Nanobody designs against Rhodococcus isopentenyl-diphosphate delta-isomerase

Target sequence: MTLEPDLDIRRHVRLVDDASSDLGIVDKLHAHKDGGVRHRAFSVFMFSLDRRLLLQQRAATKYHWPLVWSNSCCGHPLSKSSVLGDAALRLQQELNVQAIDLTEAGTVEYRFDDSASDLTEWELNHVLFGTIGSTVAPNPDEVAATELVTPQQLREACAGRNVSAWFSTVLDTLLTSEVFLESKFSSEWQPTQGDRQ

Starting nanobody, numbered sequentially along the chain: QVQLVESGGGLAQAGGSLRLSCAASGRLSSDARMAWFRQPPGKEREFVAAGSWGMGVTYYADSVKGRFTISRDNAKNTVYLQMNSLKPEDTAVYYCAAIDNPFGSILFNADYWGQGTQVTVSS

Backbone model:
């Protein structure tokens, strides 16, 4: 019988080297201190059947980025081969929501410092999207609020909110991906000709 | 108010190179993202490349990947598009754009646009 380590998606992250090869698992705080260590993350974009994007506001009690608005769900995958499964787990934990056709659109790498917390985000981010498949019931320990928005509402109605530093970057990664452009959501979220906004 | 001014367009031979510049005047936030779009003759404006230097990220349309490079000087006042291995289908008016809205997408709506600079690539 082989014992696997006790891994906790809320506490652990998976490190990657410069070639994106796996370097193992460390504690989340360790990965964000002293200029940060490069690790995997995911960002989920959940859409309603009428093609609105689900935003979340992080709970006030979150250590990182309290009360900040962001895409539907973010986290750190522990599995090398099942980032979709880890994302589905976090969707359940944070929003009590099931995803239909959760799909990876692409990856983006970024690094930035948060001077307020003296922490660094250095992430190879897996950008994922899917359809909201059940009632969204936010966990108040994780999420302060949610909102469904159109592209126009995102730009106009949300402009004064505090937003995660990574939001625009992961959104643009999603919107430029071929997988998303071929999806049923693209007609509402296309950056192409015939704009009727 | 921000103004964007493109320069560096002109005539090139297929296989050649050009470097476009976009000078920004006025105040952009450090998180502002800059992009290049182009409008080929008789076609709609299309995305070419974008950068978010606060995040260290660049994006490219599939049609230009490996041939074009977007960059920015350290003063953050000028964005460049290095265009290598030019093809006749790269002929277009090239526009610089900026998004200074953290919820915005450069691919959707830009806050500021330049006047454009013509690039013509002959075979």
């Amino acid at each position: 019988m082989t014992l696997e380590p006790d891994l906790d998606i809320r506490r652990h992250v998976r490190l990657v080297d410069d070639a994106s090869s796996d370097l193992g698992i460390v504690d989340k705080l360790h990965a964000h201190k002293d200029g940060g260590v490069r690790h995997r993350a995911f960002s989920v974009f959940m859409f309603s059947l009428d093609r609105r994007l689900l935003l979340q506001q992080r709970a006030a009690t979150k250590y990182h980025w309290p009360l900040v608005w962001s895409n539907s769900c973010c986290g750190h995958p522990l599995s090398k081969s099942s980032v979709l499964g880890d994302a589905a787990l976090r969707l359940q934990q944070e929003l009590n929501v099931q995803a239909i056709d959760l799909t990876e659109a692409g990856t983006v790498e970024y690094r930035f410092d948060d001077s307020a917390s003296d922490l660094t985000e250095w992430e190879l981010n897996h950008v994922l999207f899917g359809t909201i498949g059940s009632t969204v019931a936010p966990n108040p320990d994780e999420v302060a609020a949610t909102e469904l928005v159109t592209p126009q509402q995102l730009r106009e109605a949300c402009a004064g909110r505090n937003v995660s530093a990574w939001f625009s970057t992961v959104l643009d990664t999603l919107l430029t991906s071929e997988v998303f452009l071929e999806s049923k959501f693209s007609s509402e979220w296309q950056p192409t000709q015939g704009d009727r906004q | 108010q921000v103004q964007l001014v493109e320069s560096g367009g002109g005539l090139a031979q297929a296989g050649g190179s050009l470097r476009l510049s976009c000078a920004a005047s006025g105040r952009l936030s450090s998180d502002a993202r800059m992009a290049w779009f182009r409008q080929p003759p008789g076609k709609e404006r299309e995305f070419v490349a974008a950068g978010s230097w606060g995040m260290g990220v660049t994006y490219y349309a599939d049609s230009v990947k490996g041939r074009f490079t977007i960059s920015r000087d350290n003063a953050k006042n000028t964005v460049y598009l290095q265009m290598n291995s030019l093809k006749p289908e790269d002929t277009a008016v090239y526009y610089c754009a900026a998004i200074d809205n953290p919820f915005g997408s450069i691919l959707f709506n830009a806050d500021y646009w330049g006047q454009g600079t013509q690039v013509t690539v002959s075979s």

All structures and binding outcomes here are computed predictions, not experimental measurements.

1. What do p.Phe103Val and p.Phe108Lys, both in the nanobody's CDR3, do to the starting design? Prediction: The design ranks far worse and is set aside. Originally, Phe103 lies against target Leu154, Cys158, Arg161, Val163 and Phe167, and Phe108 against target Pro151 and Trp189 to Pro191. The edited nanobody has no reliable placement. Shrinking one hydrophobic side chain and charging another may be responsible, but their effects cannot be separated.

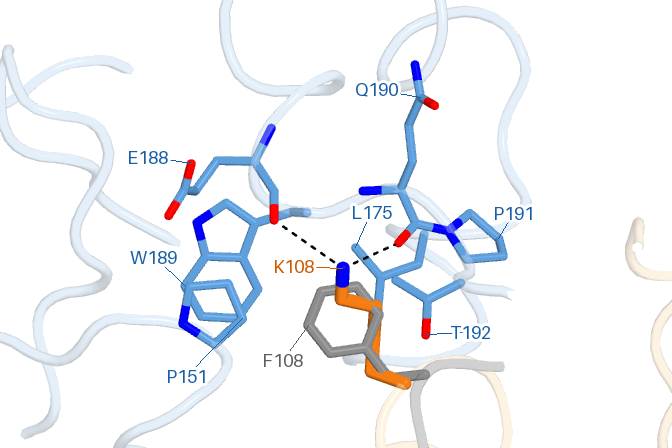
Edit p.Phe108Lys near target Pro151, Trp189 and Pro191, with the old side chain gray, the new one orange and target residues blue. Here and below, any dashes link polar atoms that lie close in one sampled model; only those that persist from model to model count as bonds in the text.

2. What about p.Phe108Leu alone? Prediction: Computed binding goes up sharply, making this the current lead. Leu108 keeps target Trp189 and Gln190, leaves Pro151 and Pro191, and reaches Leu175. Neighbouring Leu107 gains contact with target Asp172, while CDR2 loses some packing. A compact, branched side chain seems to fit this largely hydrophobic patch better than a ring.

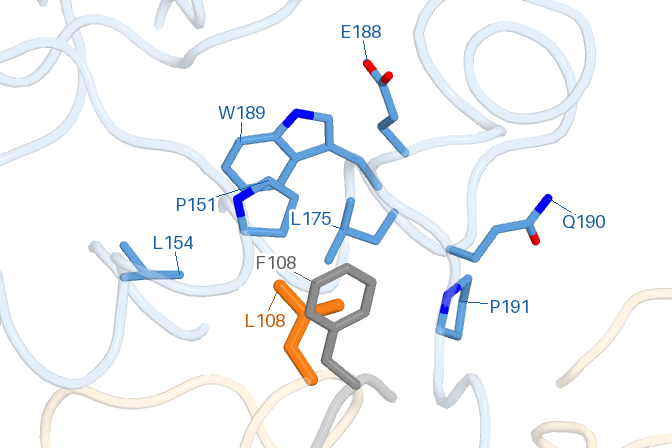
Edit p.Phe108Leu beside target Leu175, Trp189 and Gln190.

3. How does the current lead respond to p.Ser52Asp and p.Tyr59Leu in CDR2, with p.Asn109Ile in CDR3? Prediction: The modelled interaction gets weaker, so none is kept. Asp52 hydrogen-bonds to target Thr169, which serine only grazed. However, Leu59 loses tyrosine's hydrogen bond to the Thr169 backbone and its packing on target Thr173. Ile109 still touches target Arg155, but its backbone no longer bonds there. These losses may outweigh the gain.

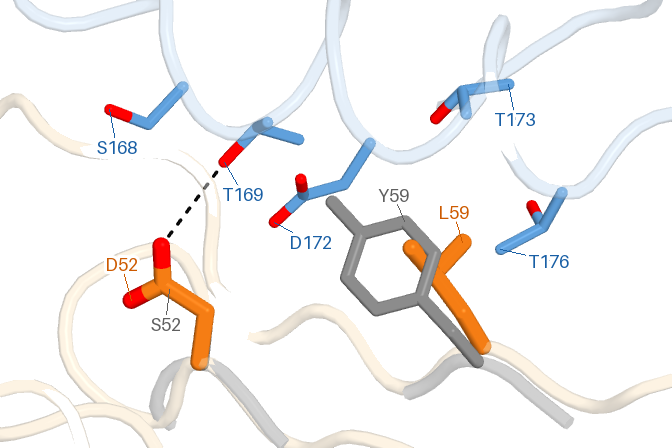
Edits p.Tyr59Leu and p.Ser52Asp near target Thr169, Asp172 and Thr173.

4. What follows from p.Phe103Leu with p.Asn109Ser in CDR3? Prediction: This pair ranks worse and is dropped. Leu103 keeps target Val163 and adds Cys158, but loses a backbone hydrogen bond to Ser168. Ser109 hydrogen-bonds to target Arg155, replacing asparagine's backbone bond and packing. Both smaller side chains may fit less snugly, though neither is tested alone.

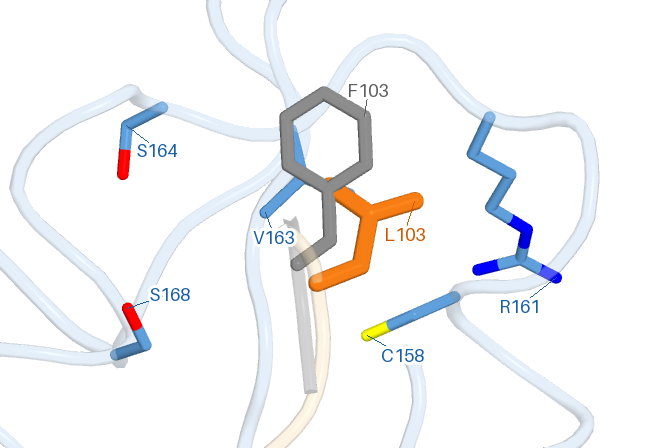
Edit p.Phe103Leu near target Cys158, Val163 and Ser168.

5. How do p.Ser52Glu and p.Met55Arg in CDR2 combine with p.Gly104Leu in CDR3? Prediction: Computed binding goes up, and all three enter the current lead. Glu52 touches and hydrogen-bonds to target Thr169, despite the like charge of nearby target Asp172. Arg55 trades methionine's packing on target Tyr110 and Phe112 for hydrogen bonds to Thr169 and the Ala165 backbone. Leu104 gives up glycine's backbone bond to target Ser168 but covers Leu154, Arg155 and Cys158. The polar contacts, the added hydrophobic surface or both could explain the gain.

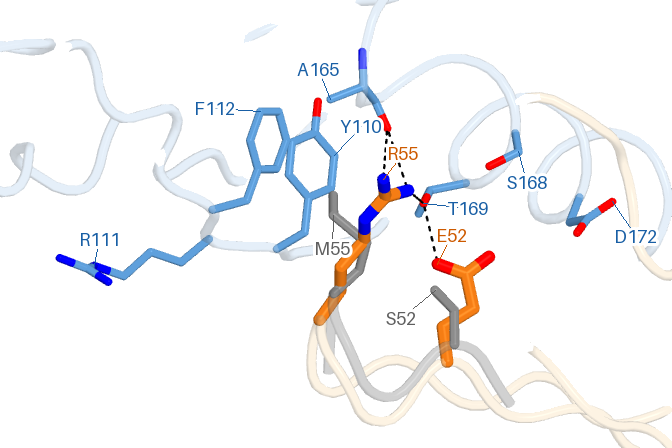
Edits p.Met55Arg and p.Ser52Glu near target Ala165, Thr169 and Asp172.

6. What is the effect of p.Leu108Tyr in CDR3? Prediction: The modelled interaction gets weaker, and leucine stays. Tyr108 retains target Leu175 and Trp189, reaches Pro151, and hydrogen-bonds to the backbone of Trp189 and Gln190. Yet nanobody Ser105 and Leu107 lose packing on target Leu171 and Thr176, respectively. The ring may shift the loop at a cost its new bonds cannot repay.

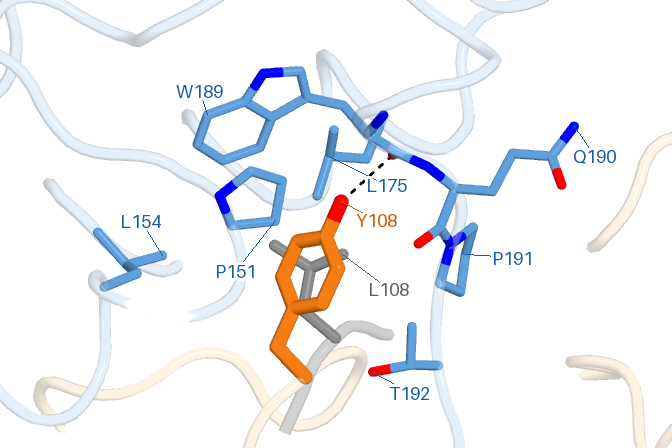
Edit p.Leu108Tyr among target Pro151, Leu175, Trp189 and Gln190.

7. Where do p.Glu52Thr and p.Gly54Ile in CDR2 leave the design? Prediction: It ranks worse, and the current lead stands. Ile54 reaches target Tyr110 and Phe112, where glycine had no stable contact. Thr52, however, loses glutamate's hold on target Thr169. Nanobody Arg55 also loses its bonds to target Ala165 and Thr169 and sits near the similarly charged Arg111. This suggests that the polar network is worth more than the added packing.

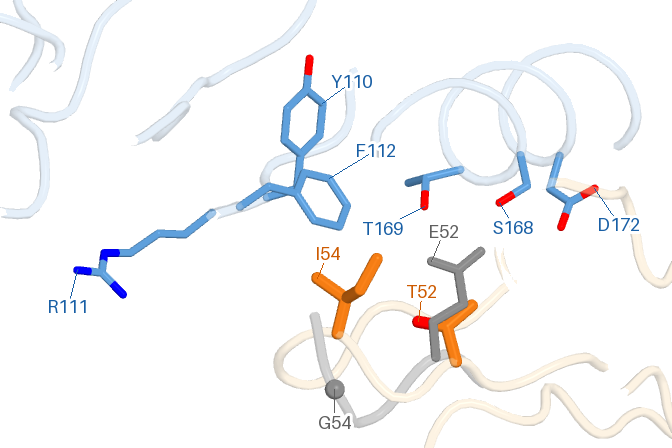
Edits p.Glu52Thr and p.Gly54Ile near target Tyr110, Phe112 and Thr169.

8. What does p.Val57Ile do in CDR2? Prediction: Computed binding is essentially unchanged, and valine is retained. Both side chains rest on Val108 in a target strand, although isoleucine loses contact with target Thr169. The site appears to accept either branched hydrophobic residue.

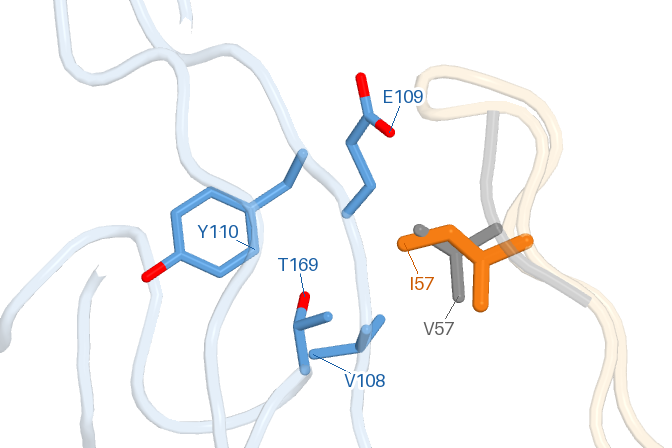
Edit p.Val57Ile near target Val108 and Thr169.

9. How does p.Asn109Asp in CDR3 fare? Prediction: It ranks about the same, so asparagine stays. Salt bridges to target Arg155 and Arg196 replace a backbone hydrogen bond to Arg155. The cost of drawing charged groups out of water may offset their attraction.

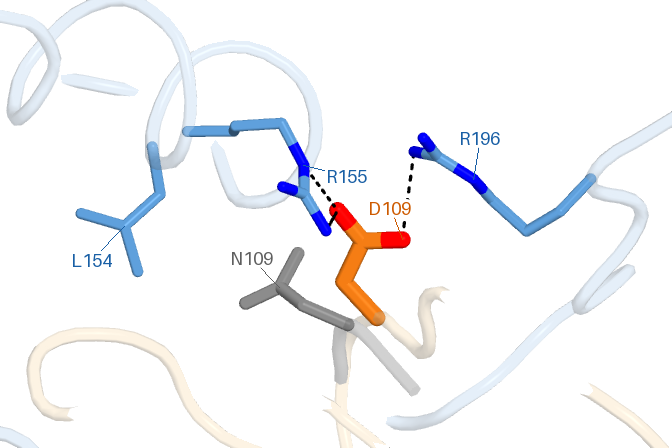
Edit p.Asn109Asp near target Arg155 and Arg196.

10. What happens with p.Arg33Lys in CDR1 and p.Leu107Tyr in CDR3? Prediction: The modelled interaction gets stronger, and this becomes the current lead. Lys33 preserves arginine's hydrogen bond to target Ser168. Tyr107 keeps leucine's packing on target Leu175, Thr176 and Pro191, loses Asp172 and a backbone bond to Thr192, and both touches and hydrogen-bonds to Gln190. A ring with a polar tip plausibly suits this mixed surface, but the credit belongs to the pair.

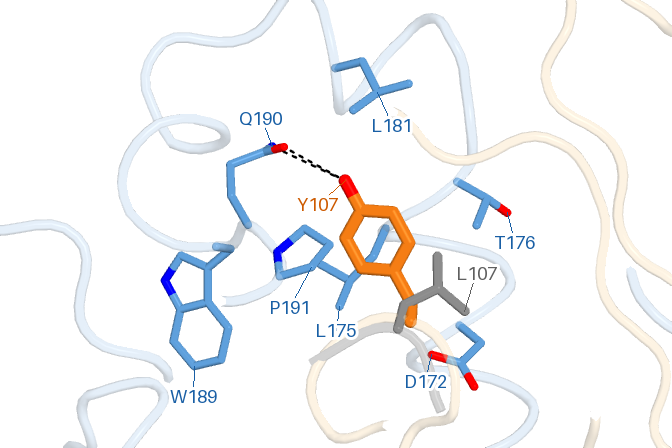
Edit p.Leu107Tyr beside target Leu175, Thr176, Gln190 and Pro191.

11. What comes of p.Lys33Arg, p.Arg55Lys and p.Ser105Arg, spread across the three CDRs? Prediction: Computed binding drops steeply, and the edits are discarded. In the current lead, Lys33 bonds to target Ser168, Arg55 to Ala165 and Thr169, and Ser105 to Asp172. The new complex is too uncertain for contacts to be assigned. Arg33 is tolerated in earlier designs, so crowding at 105 or lysine's smaller bonding group at 55 seems the likelier cause.

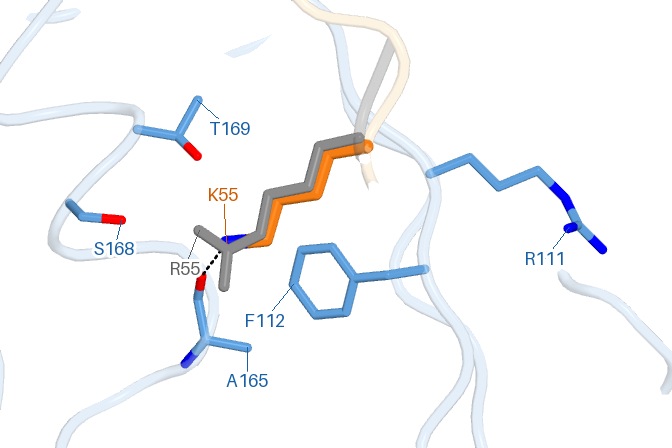
Edit p.Arg55Lys near target Ala165 and Thr169.

12. How does CDR3 take p.Ser105Thr, p.Tyr107His and p.Leu108Tyr together? Prediction: The design ranks far worse and is not kept. Thr105 preserves the bond to target Asp172 and touches Leu171. His107 also bonds to Asp172 but gives up target Thr176 and Gln190. Tyr108 again bonds to the backbone of target Trp189 and Gln190. Meanwhile, nanobody Ile106 and Asn109 lose backbone bonds to target Asp172 and Arg155, respectively, suggesting a displaced loop. Tyr108 is unfavorable alone and may account for part of the fall.

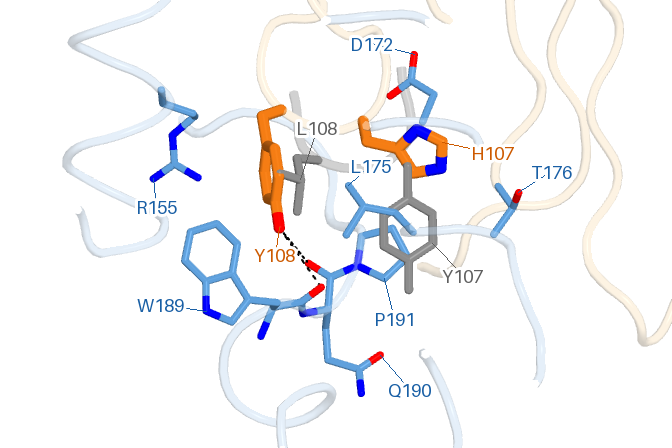
Edits p.Tyr107His and p.Leu108Tyr near target Asp172, Leu175, Trp189 and Gln190.

13. What does p.Ser105Gly do by itself in CDR3? Prediction: Computed binding is greatly reduced, so serine remains. Glycine lacks the hydroxyl that bonds to target Asp172 and only brushes that residue and Ser168. Nanobody Tyr59 and the Tyr107 backbone pick up bonds to Asp172, but Arg55 and Tyr59 lose theirs to target Thr169. Ser105 probably helps position both loops against this helix.

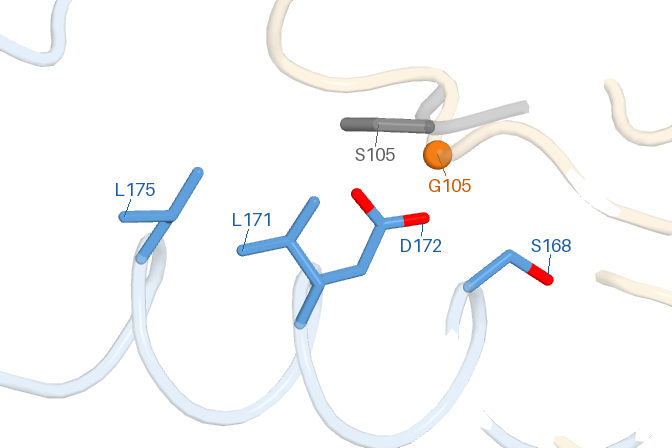
Edit p.Ser105Gly near target Ser168 and Asp172.

14. What is the result of p.Leu108Met in CDR3? Prediction: The modelled interaction gets weaker, and the current lead is retained. Met108 keeps target Leu175 and Trp189 but exchanges Gln190 for Pro151. New contacts form at target Thr192, while nanobody Tyr107 loses its bond to Gln190, and Leu104 and Asn109 lose interactions with target Arg155. Like the rings tried here, this longer side chain may seat the loop less well than leucine.

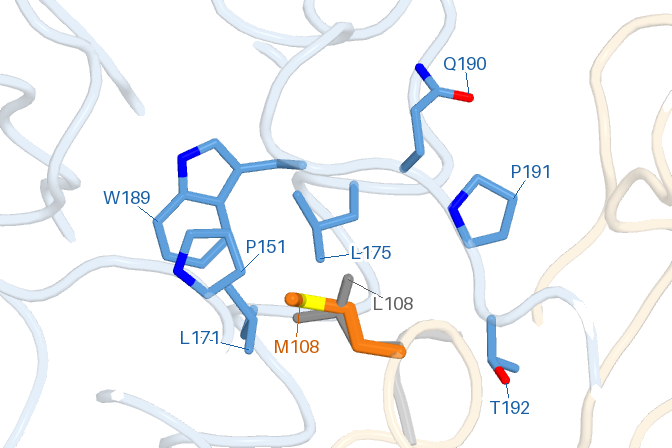
Edit p.Leu108Met among target Pro151, Leu175 and Trp189.

15. What happens when p.Glu52Lys in CDR2 joins p.Ser105Gly and p.Tyr107Ser in CDR3? Prediction: The combination ranks far worse and is dropped. No dependable binding geometry emerges. The edits remove the side chains that bond to target Thr169, Asp172 and Gln190, along with a broad packing surface. Gly105 is already costly alone, so the other edits' contributions are unknown.

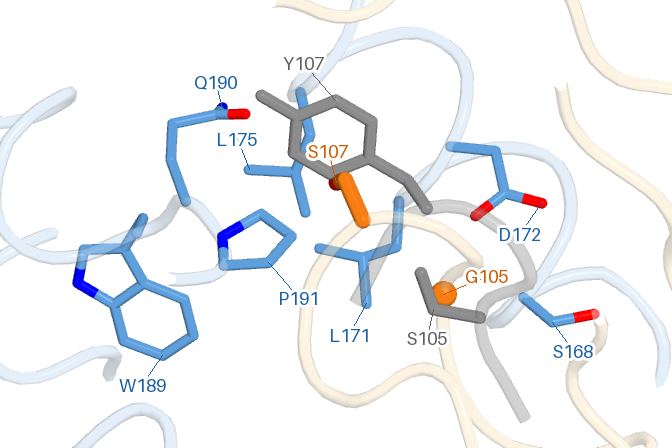
Edits p.Tyr107Ser and p.Ser105Gly near target Asp172, Leu175 and Gln190.

Design 10 is the best overall, ranking far better than the start, with a confidently modelled interface. It carries p.Arg33Lys, p.Ser52Glu, p.Met55Arg, p.Gly104Leu, p.Leu107Tyr and p.Phe108Leu.

Final sequence: QVQLVESGGGLAQAGGSLRLSCAASGRLSSDAKMAWFRQPPGKEREFVAAGEWGRGVTYYADSVKGRFTISRDNAKNTVYLQMNSLKPEDTAVYYCAAIDNPFLSIYLNADYWGQGTQVTVSS

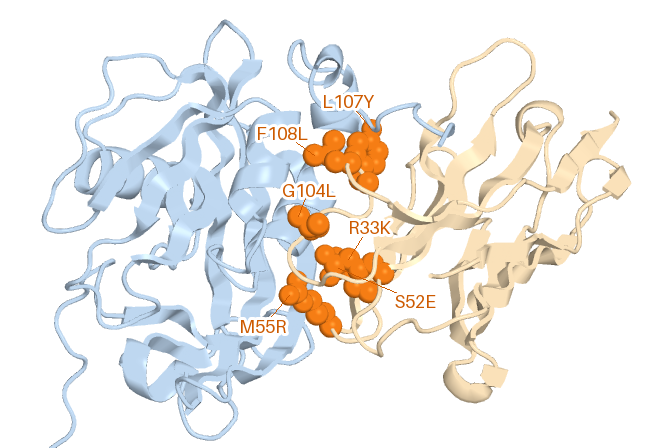
The whole final complex, with the target pale blue, the nanobody pale orange and side chains that differ from the start as orange spheres.

Against this target, the predictions favor hydrogen bonding along the helix bearing Ser168, Thr169 and Asp172. On the nanobody, small, polar Ser105 has the clearest support, joined by Lys33, Glu52, Arg55 and Tyr59, whose individual contributions are less certain.

Beside that helix face, they favor well-fitted hydrophobic side chains in CDR3, above all compact Leu108 against target Leu175 and Trp189. The best design also places Tyr107 against target Thr176 and Gln190, Phe103 against Val163, and Leu104 against Arg155, which forms a salt bridge with nanobody Asp111. Nanobody position 57 accepts valine or isoleucine, and 109 asparagine or aspartate.

The predictions argue against glycine at nanobody position 105, rings or methionine at 108, and combinations that disrupt bonding to target Thr169. An added contact offers little if it costs the neighbouring residues theirs.